Mutating a minibinder against a response regulatory domain

The target was a response regulatory domain-containing protein from Nitrobacteraceae.

Target sequence: MLGYAGAYVSNLSKHRDVILIVEDDFLIRMNATDMVRQMGLDVLEAADADEAVKLLESVPEITVVFTDIQMPGSMDGLRLAEVIRHRWPPVLLLITSGQLSPAADDIPPGARFIAKPYFSAQLHDQLEMLAGGRA

Starting binder sequence: MEEFARLFREFMSAPKNSAEERRVYRELKELGDKYVKKSPEKRALFEALFNELIEAKVQGDPEKARKVVRRIKRLVRQ

Predicted complex (target, then binder):
Amino acid sequence: MLGYAGAYVSNLSKHRDVILIVEDDFLIRMNATDMVRQMGLDVLEAADADEAVKLLESVPEITVVFTDIQMPGSMDGLRLAEVIRHRWPPVLLLITSGQLSPAADDIPPGARFIAKPYFSAQLHDQLEMLAGGRA
Amino acid sequence: MEEFARLFREFMSAPKNSAEERRVYRELKELGDKYVKKSPEKRALFEALFNELIEAKVQGDPEKARKVVRRIKRLVRQ
Repeated sequence: MLGYAGAYVSNLSKHRDVILIVEDDFLIRMNATDMVRQMGLDVLEAADADEAVKLLESVPEITVVFTDIQMPGSMDGLRLAEVIRHRWPPVLLLITSGQLSPAADDIPPGARFIAKPYFSAQLHDQLEMLAGGRA
Repeated sequence: MEEFARLFREFMSAPKNSAEERRVYRELKELGDKYVKKSPEKRALFEALFNELIEAKVQGDPEKARKVVRRIKRLVRQ
């Protein structure tokens, strides 16, 4: 699809997409939030899976969840991803970890992965590829 | 440069998840961005190094953090 605003077509837009960032560490969460905002996208934050679920229940505009695998609390990021796939099937999932890559069976179908540490260009590319797979 | 040194010390000493940690994060990022503003290559490298600094603090690895700080200082002096 040809874009109206720039040199390339983006699969994400401020008017259609809200990115929910789920990360327990304040510094990592702020940095990811800054990256997404610099892409011109709306962003929401959750410090754990319980906050993320509450936001998903109350904010239907959330189209992408970007979550860390290793989170303390009632459930980790892989469990959160499973819950999201079940309760909000259209929501797109991007998963991050300090490890290289989780096994393919550990990631829900259609989810993408980005290793820590990541740059804004890498995050943008993964979000674009993720959004490009939706119908 | 003295401003960077002060902010790095404040950053490393700020309690996890505190208002001071948030403030110093913002000040460091704004100051670094100012120094690399006109060079896309330096901006990309600063972003990568800043991410490494964040990870070092999160992991509680002050020697790694100091090494990264030295690299950032070298970058902004160019």

All structures and binding effects described here were computed, not measured.

For the Ala48→Ser mutant, in the binder's third helix, predicted binding was about the same, and alanine stayed. Its methyl group had rested against target Phe119, whereas serine only grazed the ring, so this small contact seemed to count for little.

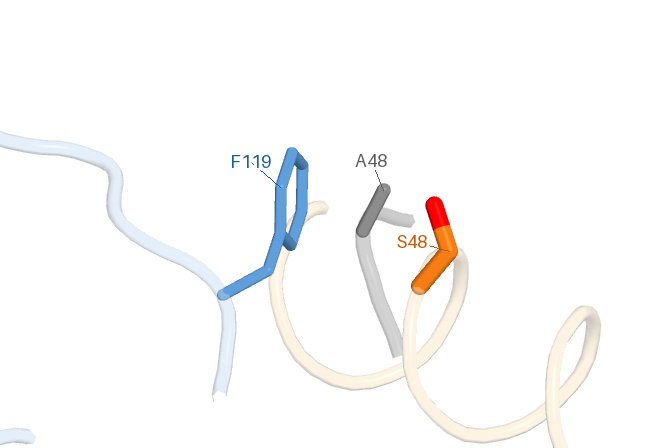
Ala48→Ser beside target Phe119, with the old side chain in gray, the new one in orange and the target residue in blue. Dashes in these pictures mark polar contacts in a single prediction; the text goes by what most predictions agree on, which may be fewer bonds.

Consider Phe11→Tyr, in the first helix: it was predicted to hurt binding badly. Phenylalanine had packed against target Leu27, and with tyrosine the binder could not be placed reliably. The added hydroxyl probably suited this nonpolar spot poorly.

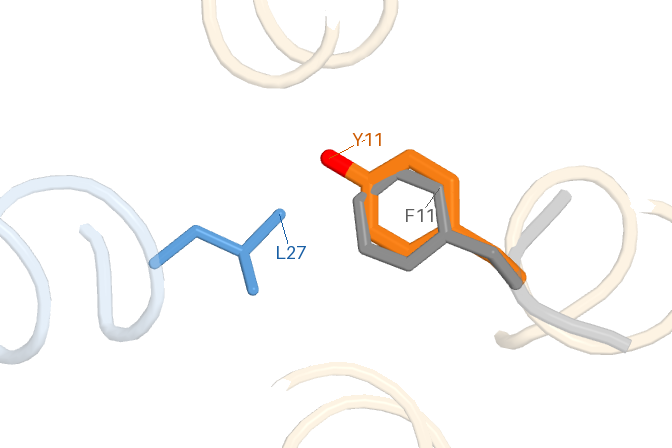
Phe11→Tyr with target Leu27.

The second-helix mutant Tyr25→Trp was classed as lowering predicted affinity. Tyrosine had lain across target Leu27, Met30 and Asn31 while hydrogen bonding to Asp34 and to both the side chain and backbone of Asn31. Tryptophan gave no dependable binding mode, plausibly because it is bulkier and lacks the hydroxyl.

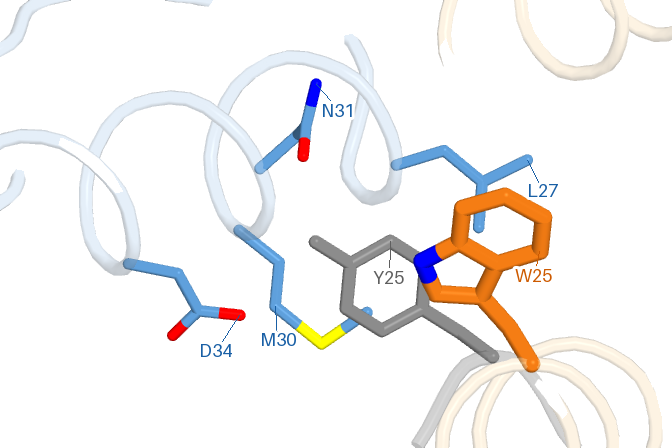
Tyr25→Trp with target Leu27, Met30, Asn31 and Asp34.

With Ile54→Val, in the third helix, the modelled interface bound better, and this became the best design so far. Isoleucine had touched target Leu27, Ile28 and Asn31; valine kept only Leu27, and the binder shifted. Binder Tyr25 gained target Phe26 but lost its backbone bond to Asn31, binder Asn17 moved its packing from target Phe26 to Asp25, and binder Arg22 left target Met30. These exchanges did not clearly explain the gain.

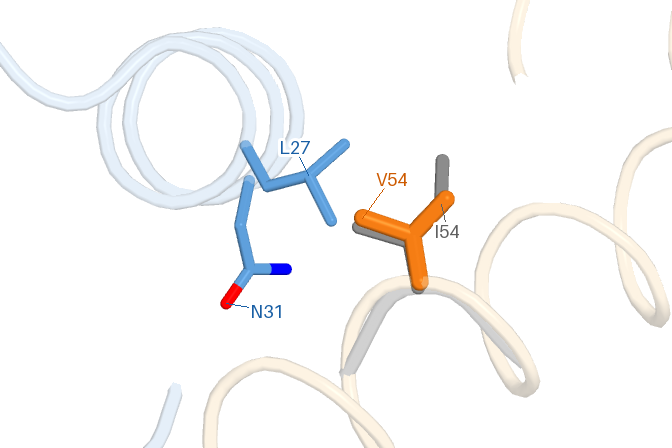
Ile54→Val with target Leu27 and Asn31, the old binder superimposed on the new pose.

Next came Arg22→Leu, in the second helix, which hurt predicted binding severely. Arginine had leaned on target Phe26, and the leucine mutant found no convincing placement. Hydrophobicity alone was apparently no substitute for arginine's reach and flat guanidinium group.

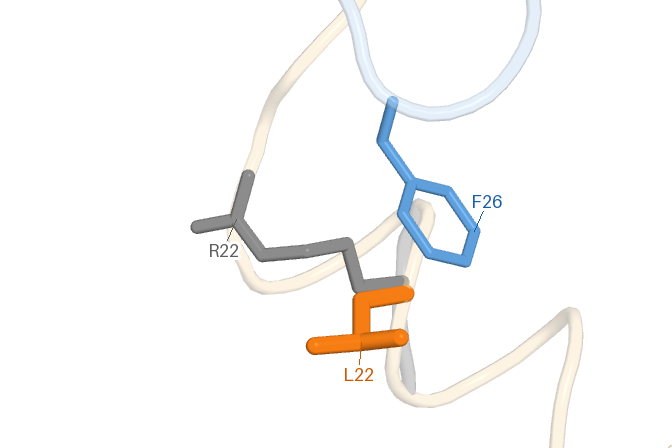
Arg22→Leu with target Phe26, the mutant superimposed on the earlier pose.

The third-helix mutant Asn51→Thr was computed to be strongly affinity-enhancing, and was carried forward with Val54. In the best design so far, asparagine had packed against and hydrogen bonded to target Asp34. Threonine instead bonded to target Asn31 and nestled against Met35 and Phe119, its hydroxyl and methyl seemingly matching this mixed polar and greasy patch. The binder shifted again, restoring its Asn17 packing on target Phe26, its Arg22 packing on target Met30 and its Tyr25 bond to the target Asn31 backbone.

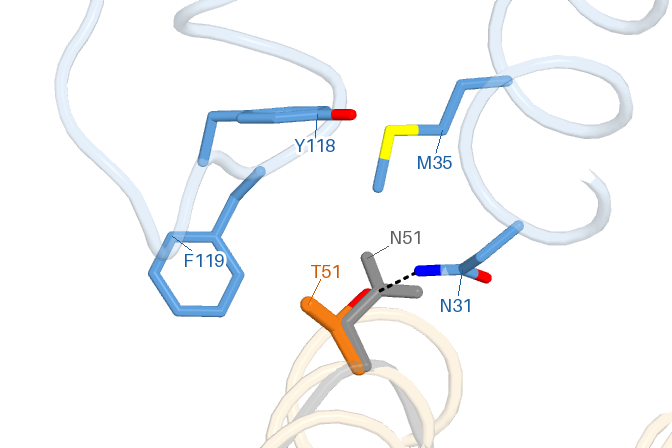
Asn51→Thr with target Asn31, Met35, Tyr118 and Phe119, the old binder superimposed on the new pose.

For Lys29→Gln, in the second helix, predicted binding was worse than for the best design so far. A salt bridge to target Asp34 became a neutral hydrogen bond, suggesting that the positive charge mattered.

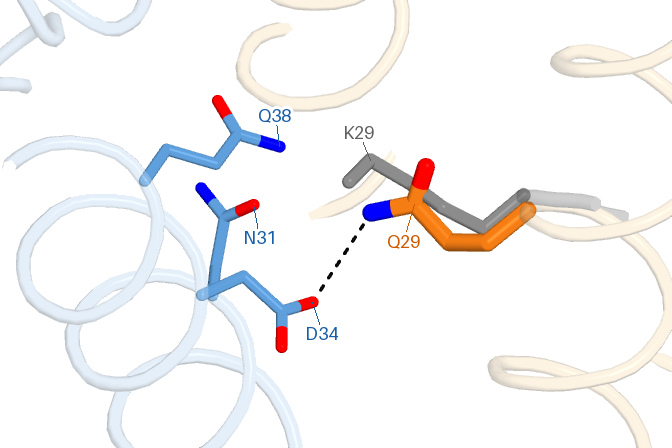
Lys29→Gln with target Asn31, Asp34 and Gln38.

Take Arg26→Asn, a turn earlier in that helix: it hurt modelled binding. Arginine had formed a salt bridge with target Asp34 in the starting design, but by now had no stable contact, and asparagine made none either. Binder Glu52 lost its packing on target Phe119, though nothing at the mutated site explained the decline.

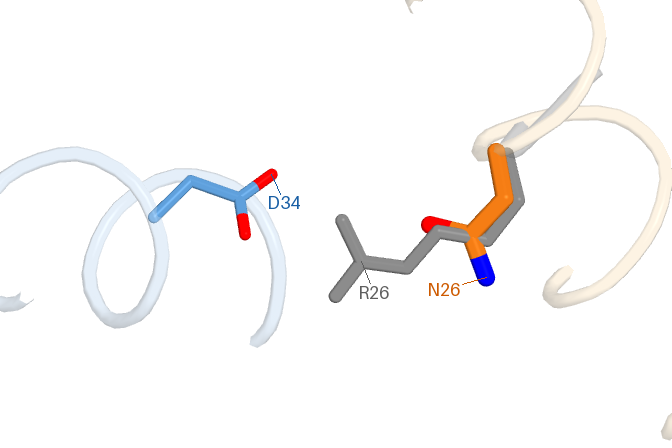
Arg26→Asn with target Asp34.

The Lys29→Thr mutant was predicted to be affinity-reducing. The short, neutral threonine made no lasting contact in place of the salt bridge to target Asp34, and binder Val58 came away from target Leu27. As with glutamine, losing the charge pair was a likely cause.

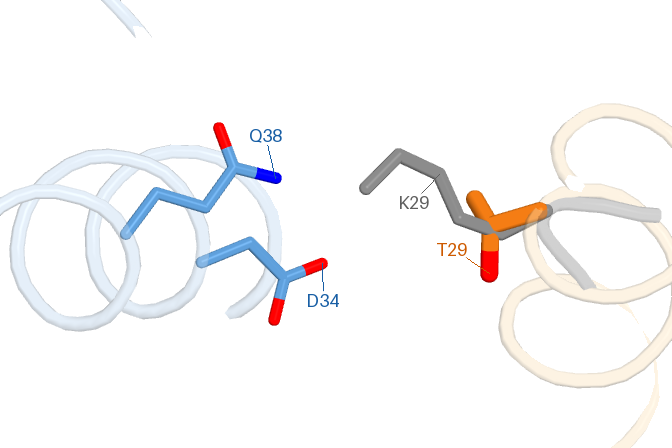
Lys29→Thr with target Asp34 and Gln38.

With Tyr25→Asn, the interface was expected to bind far worse. No trustworthy pose emerged to compare with tyrosine's contacts on target Leu27, Met30, Asn31 and Asp34. Since neither a larger aromatic nor a small polar residue could stand in, the site probably needed ring and hydroxyl together.

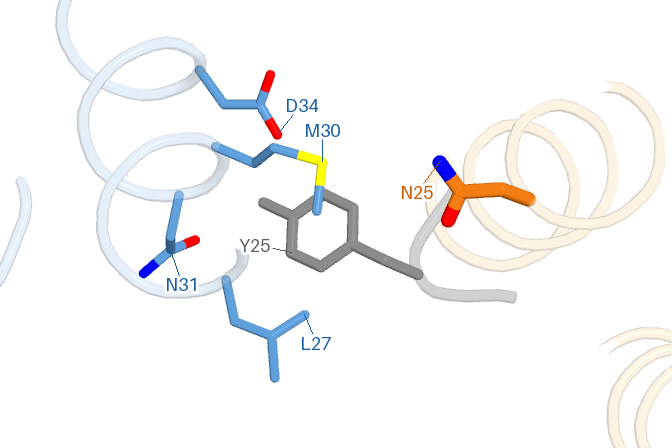
Tyr25→Asn with target Leu27, Met30, Asn31 and Asp34, the mutant superimposed on the earlier pose.

Then there was Lys16→Arg, in the loop between the first two helices, which weakened predicted binding. Both residues formed a salt bridge with target Asp25, but neighboring binder Asn17 lost its hydrogen bond to the backbone of target Phe26. The larger charged group may have disturbed the loop's fit.

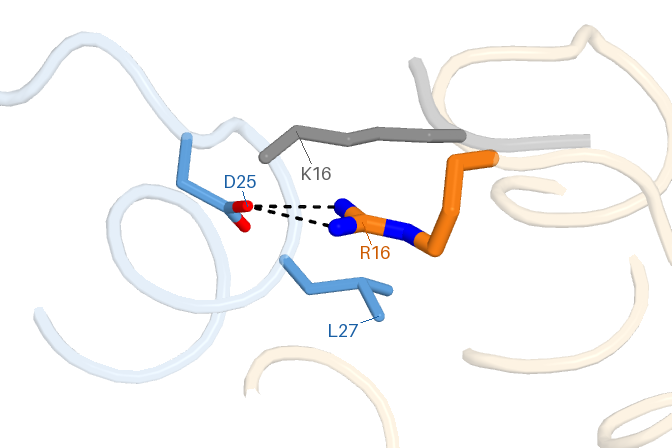
Lys16→Arg with target Asp25 and Leu27.

The third-helix mutant Glu47→Lys was classed as reducing computed affinity. Glutamate had only brushed target Gln38, whereas lysine hydrogen bonded to it, so the contacts did not account for the loss.

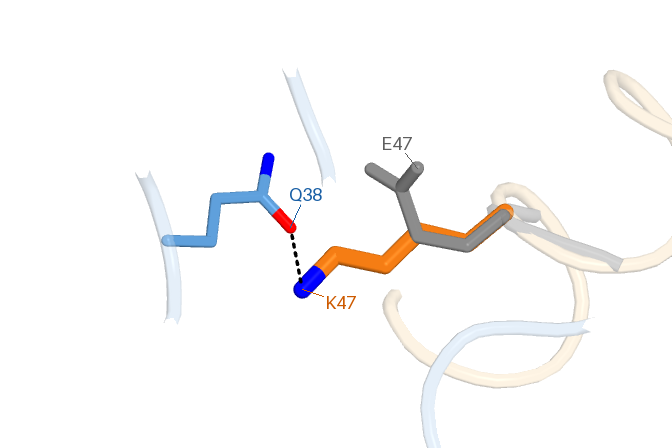
Glu47→Lys with target Gln38.

For Glu47→Arg, predicted binding was essentially unchanged, and glutamate was retained. Arginine turned the glancing contact with target Gln38 into both packing and a hydrogen bond. Taken with the lysine result, this suggested that engaging Gln38 bought little.

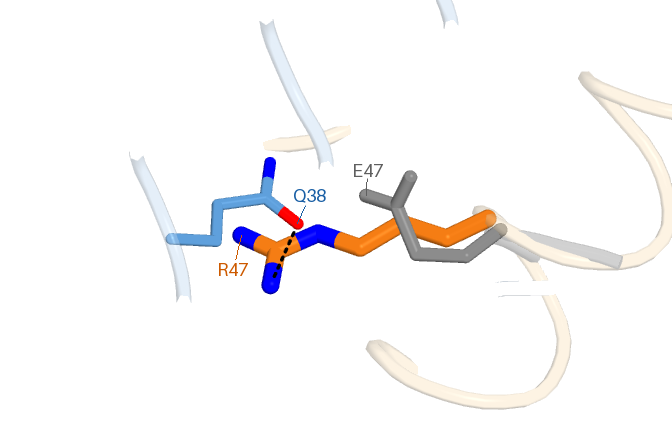
Glu47→Arg with target Gln38.

Back in the loop, Asn17→Lys was predicted to hurt binding greatly. Asparagine had packed against target Phe26 and hydrogen bonded to its backbone, while lysine merely skimmed target Asp24 and Phe26. A short amide fitted to the backbone seemed more useful here than a long positive side chain near an acid.

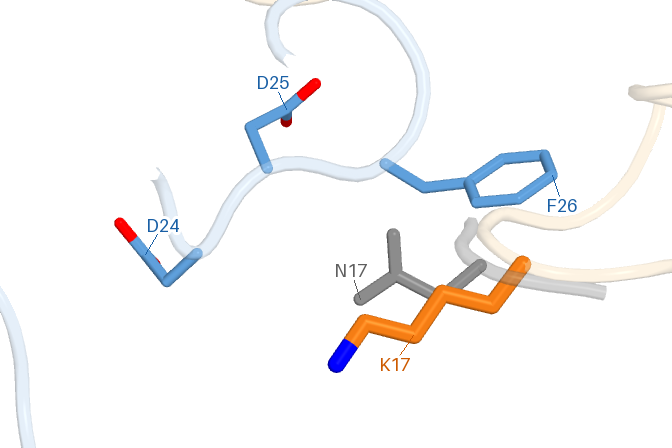
Asn17→Lys with target Asp24, Asp25 and Phe26.

The third-helix mutant Glu55→Phe came out as affinity-enhancing in the predictions, and joined Val54 and Thr51 in the best design so far. Glutamate had touched only target Pro117; phenylalanine spread across target Ile28, Lys116, Pro117 and Tyr118. The ring presumably covered the nonpolar parts of that surface better than a carboxylate, which is costly to shield from water. Elsewhere, binder Asn17 gained a hydrogen bond to the backbone of target Asp24, and binder Ala48 lost its packing on target Phe119.

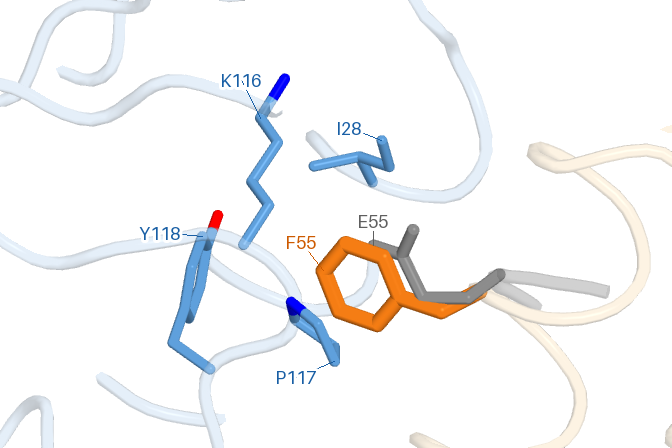
Glu55→Phe with target Ile28, Lys116, Pro117 and Tyr118.

With Arg43→Met, early in the third helix, the modelled interface bound about as well, and the mutation was not kept. Arginine had scarcely reached target Tyr4 and methionine made no persistent contact, as might be expected at the rim of the interface.

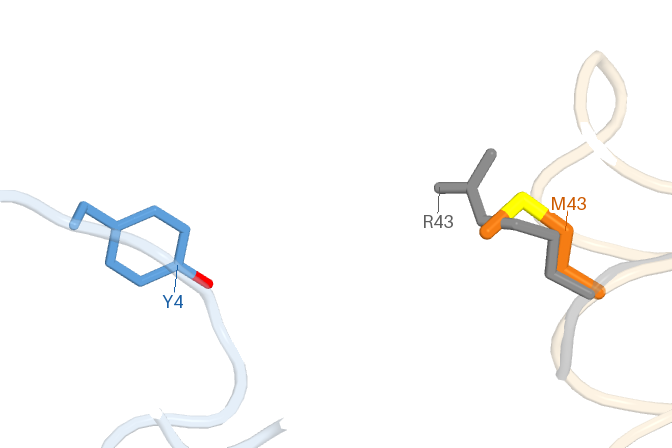
Arg43→Met with target Tyr4.

Now consider Thr51→Leu: it sharply weakened predicted binding. Leucine still lay against target Met35 and Phe119 and touched Asn31, but could not supply threonine's hydrogen bond to it. The contacts of binder Asn17, Arg22 and Tyr25 that had returned with threonine were lost again, and gains such as a salt bridge from binder Lys16 to target Asp24 did not compensate. Extra bulk and the missing hydroxyl may both have contributed.

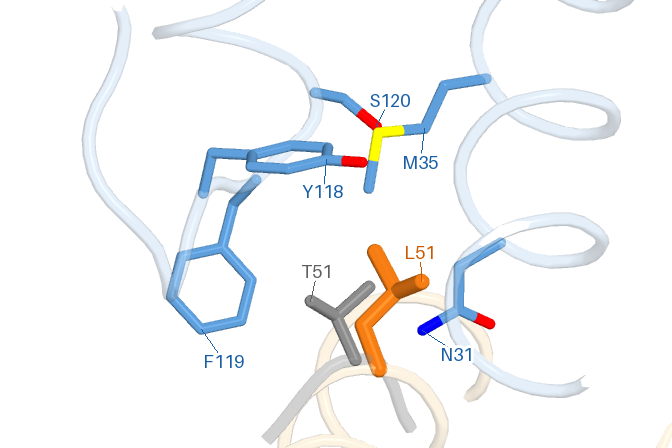
Thr51→Leu with target Asn31, Met35, Tyr118, Phe119 and Ser120.

The Arg26→Trp mutant was computed to be affinity-reducing. Arginine had made only faint contact with target Met30 and Asp34, while tryptophan settled against Met30. As with asparagine here, the contacts left the preference for arginine unexplained.

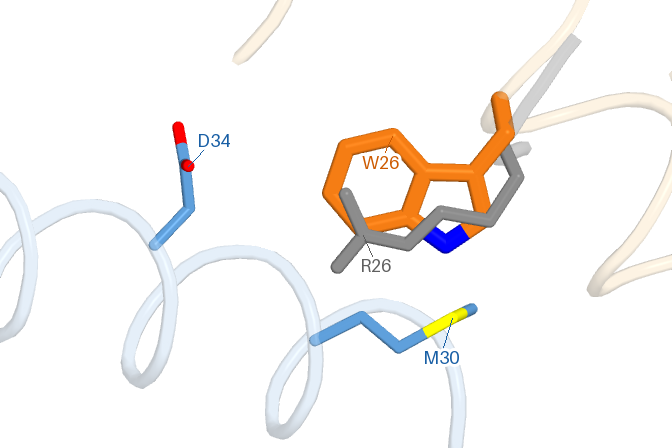
Arg26→Trp with target Met30 and Asp34.

For Thr51→Gln, the interface was predicted to bind worse. Glutamine packed against target Asn31, Met35 and Phe119, but exchanged the hydrogen bond to Asn31 for bonds to the side chain and backbone of target Ser120. Binder Tyr25 lost its packing on target Asn31, as did binder Val54 on target Ile28, suggesting that the longer side chain loosened the surrounding fit.

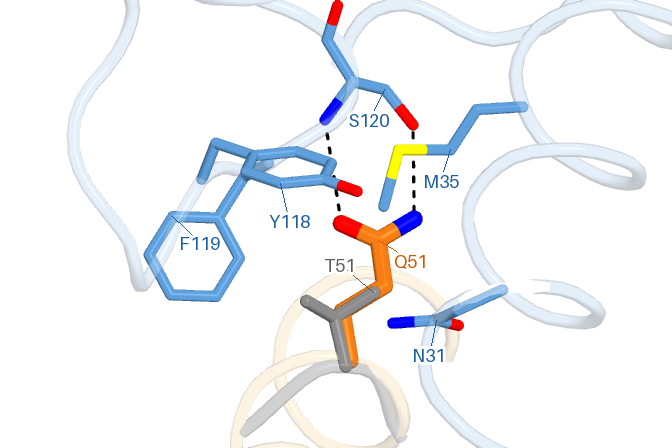
Thr51→Gln with target Asn31, Met35, Tyr118, Phe119 and Ser120.

The best design overall combined Ile54→Val, Asn51→Thr and Glu55→Phe. It was predicted to bind far better than the starting design, and its interface was modelled with confidence.

Final binder sequence: MEEFARLFREFMSAPKNSAEERRVYRELKELGDKYVKKSPEKRALFEALFTELVFAKVQGDPEKARKVVRRIKRLVRQ

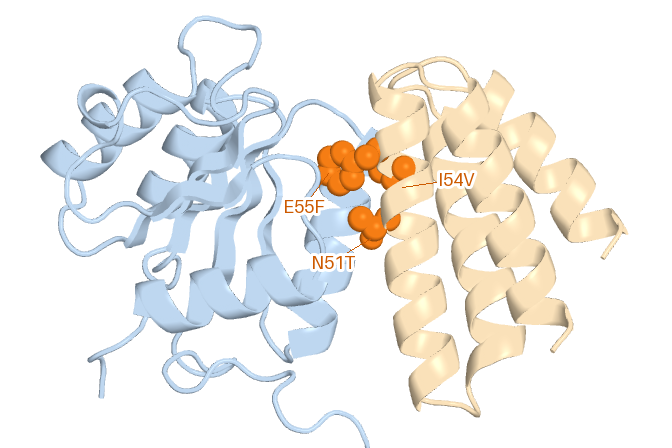
The final complex, with the target in pale blue, the binder in pale orange and the side chains that differ from the start as orange spheres.

The predictions favored a binder that covered the target's helical face around Phe26, Leu27, Ile28 and Met30. Binder Phe11, Glu21, Tyr25, Val54, Lys57 and Val58 surrounded target Leu27, with phenylalanine preferred to tyrosine at position 11 and valine to isoleucine at 54. The long side chain of binder Arg22 lay on target Phe26 and Met30, and an aromatic ring at binder position 55 extended the packing over the target loop from Lys116 to Tyr118.

They also favored polar groups of just the appropriate reach: binder Tyr25 bonding to target Asn31 and Asp34, a compact threonine at binder position 51 bonding to target Asn31 beside Met35 and Phe119, and binder Asn17 holding the target backbone at Asp24 and Phe26. Lysines were preferred at binder positions 16 and 29, although their salt bridges were not among the final design's steady contacts, and arginine was preferred at 26 for unclear reasons.

On these predictions, the changes most worth avoiding in the binder were a hydroxyl on Phe11, replacement of Tyr25, lysine at 17, leucine at 22 and a side chain longer than threonine at 51. The mutations tried at binder positions 43, 47 and 48 brought no predicted gain, even where they added a hydrogen bond.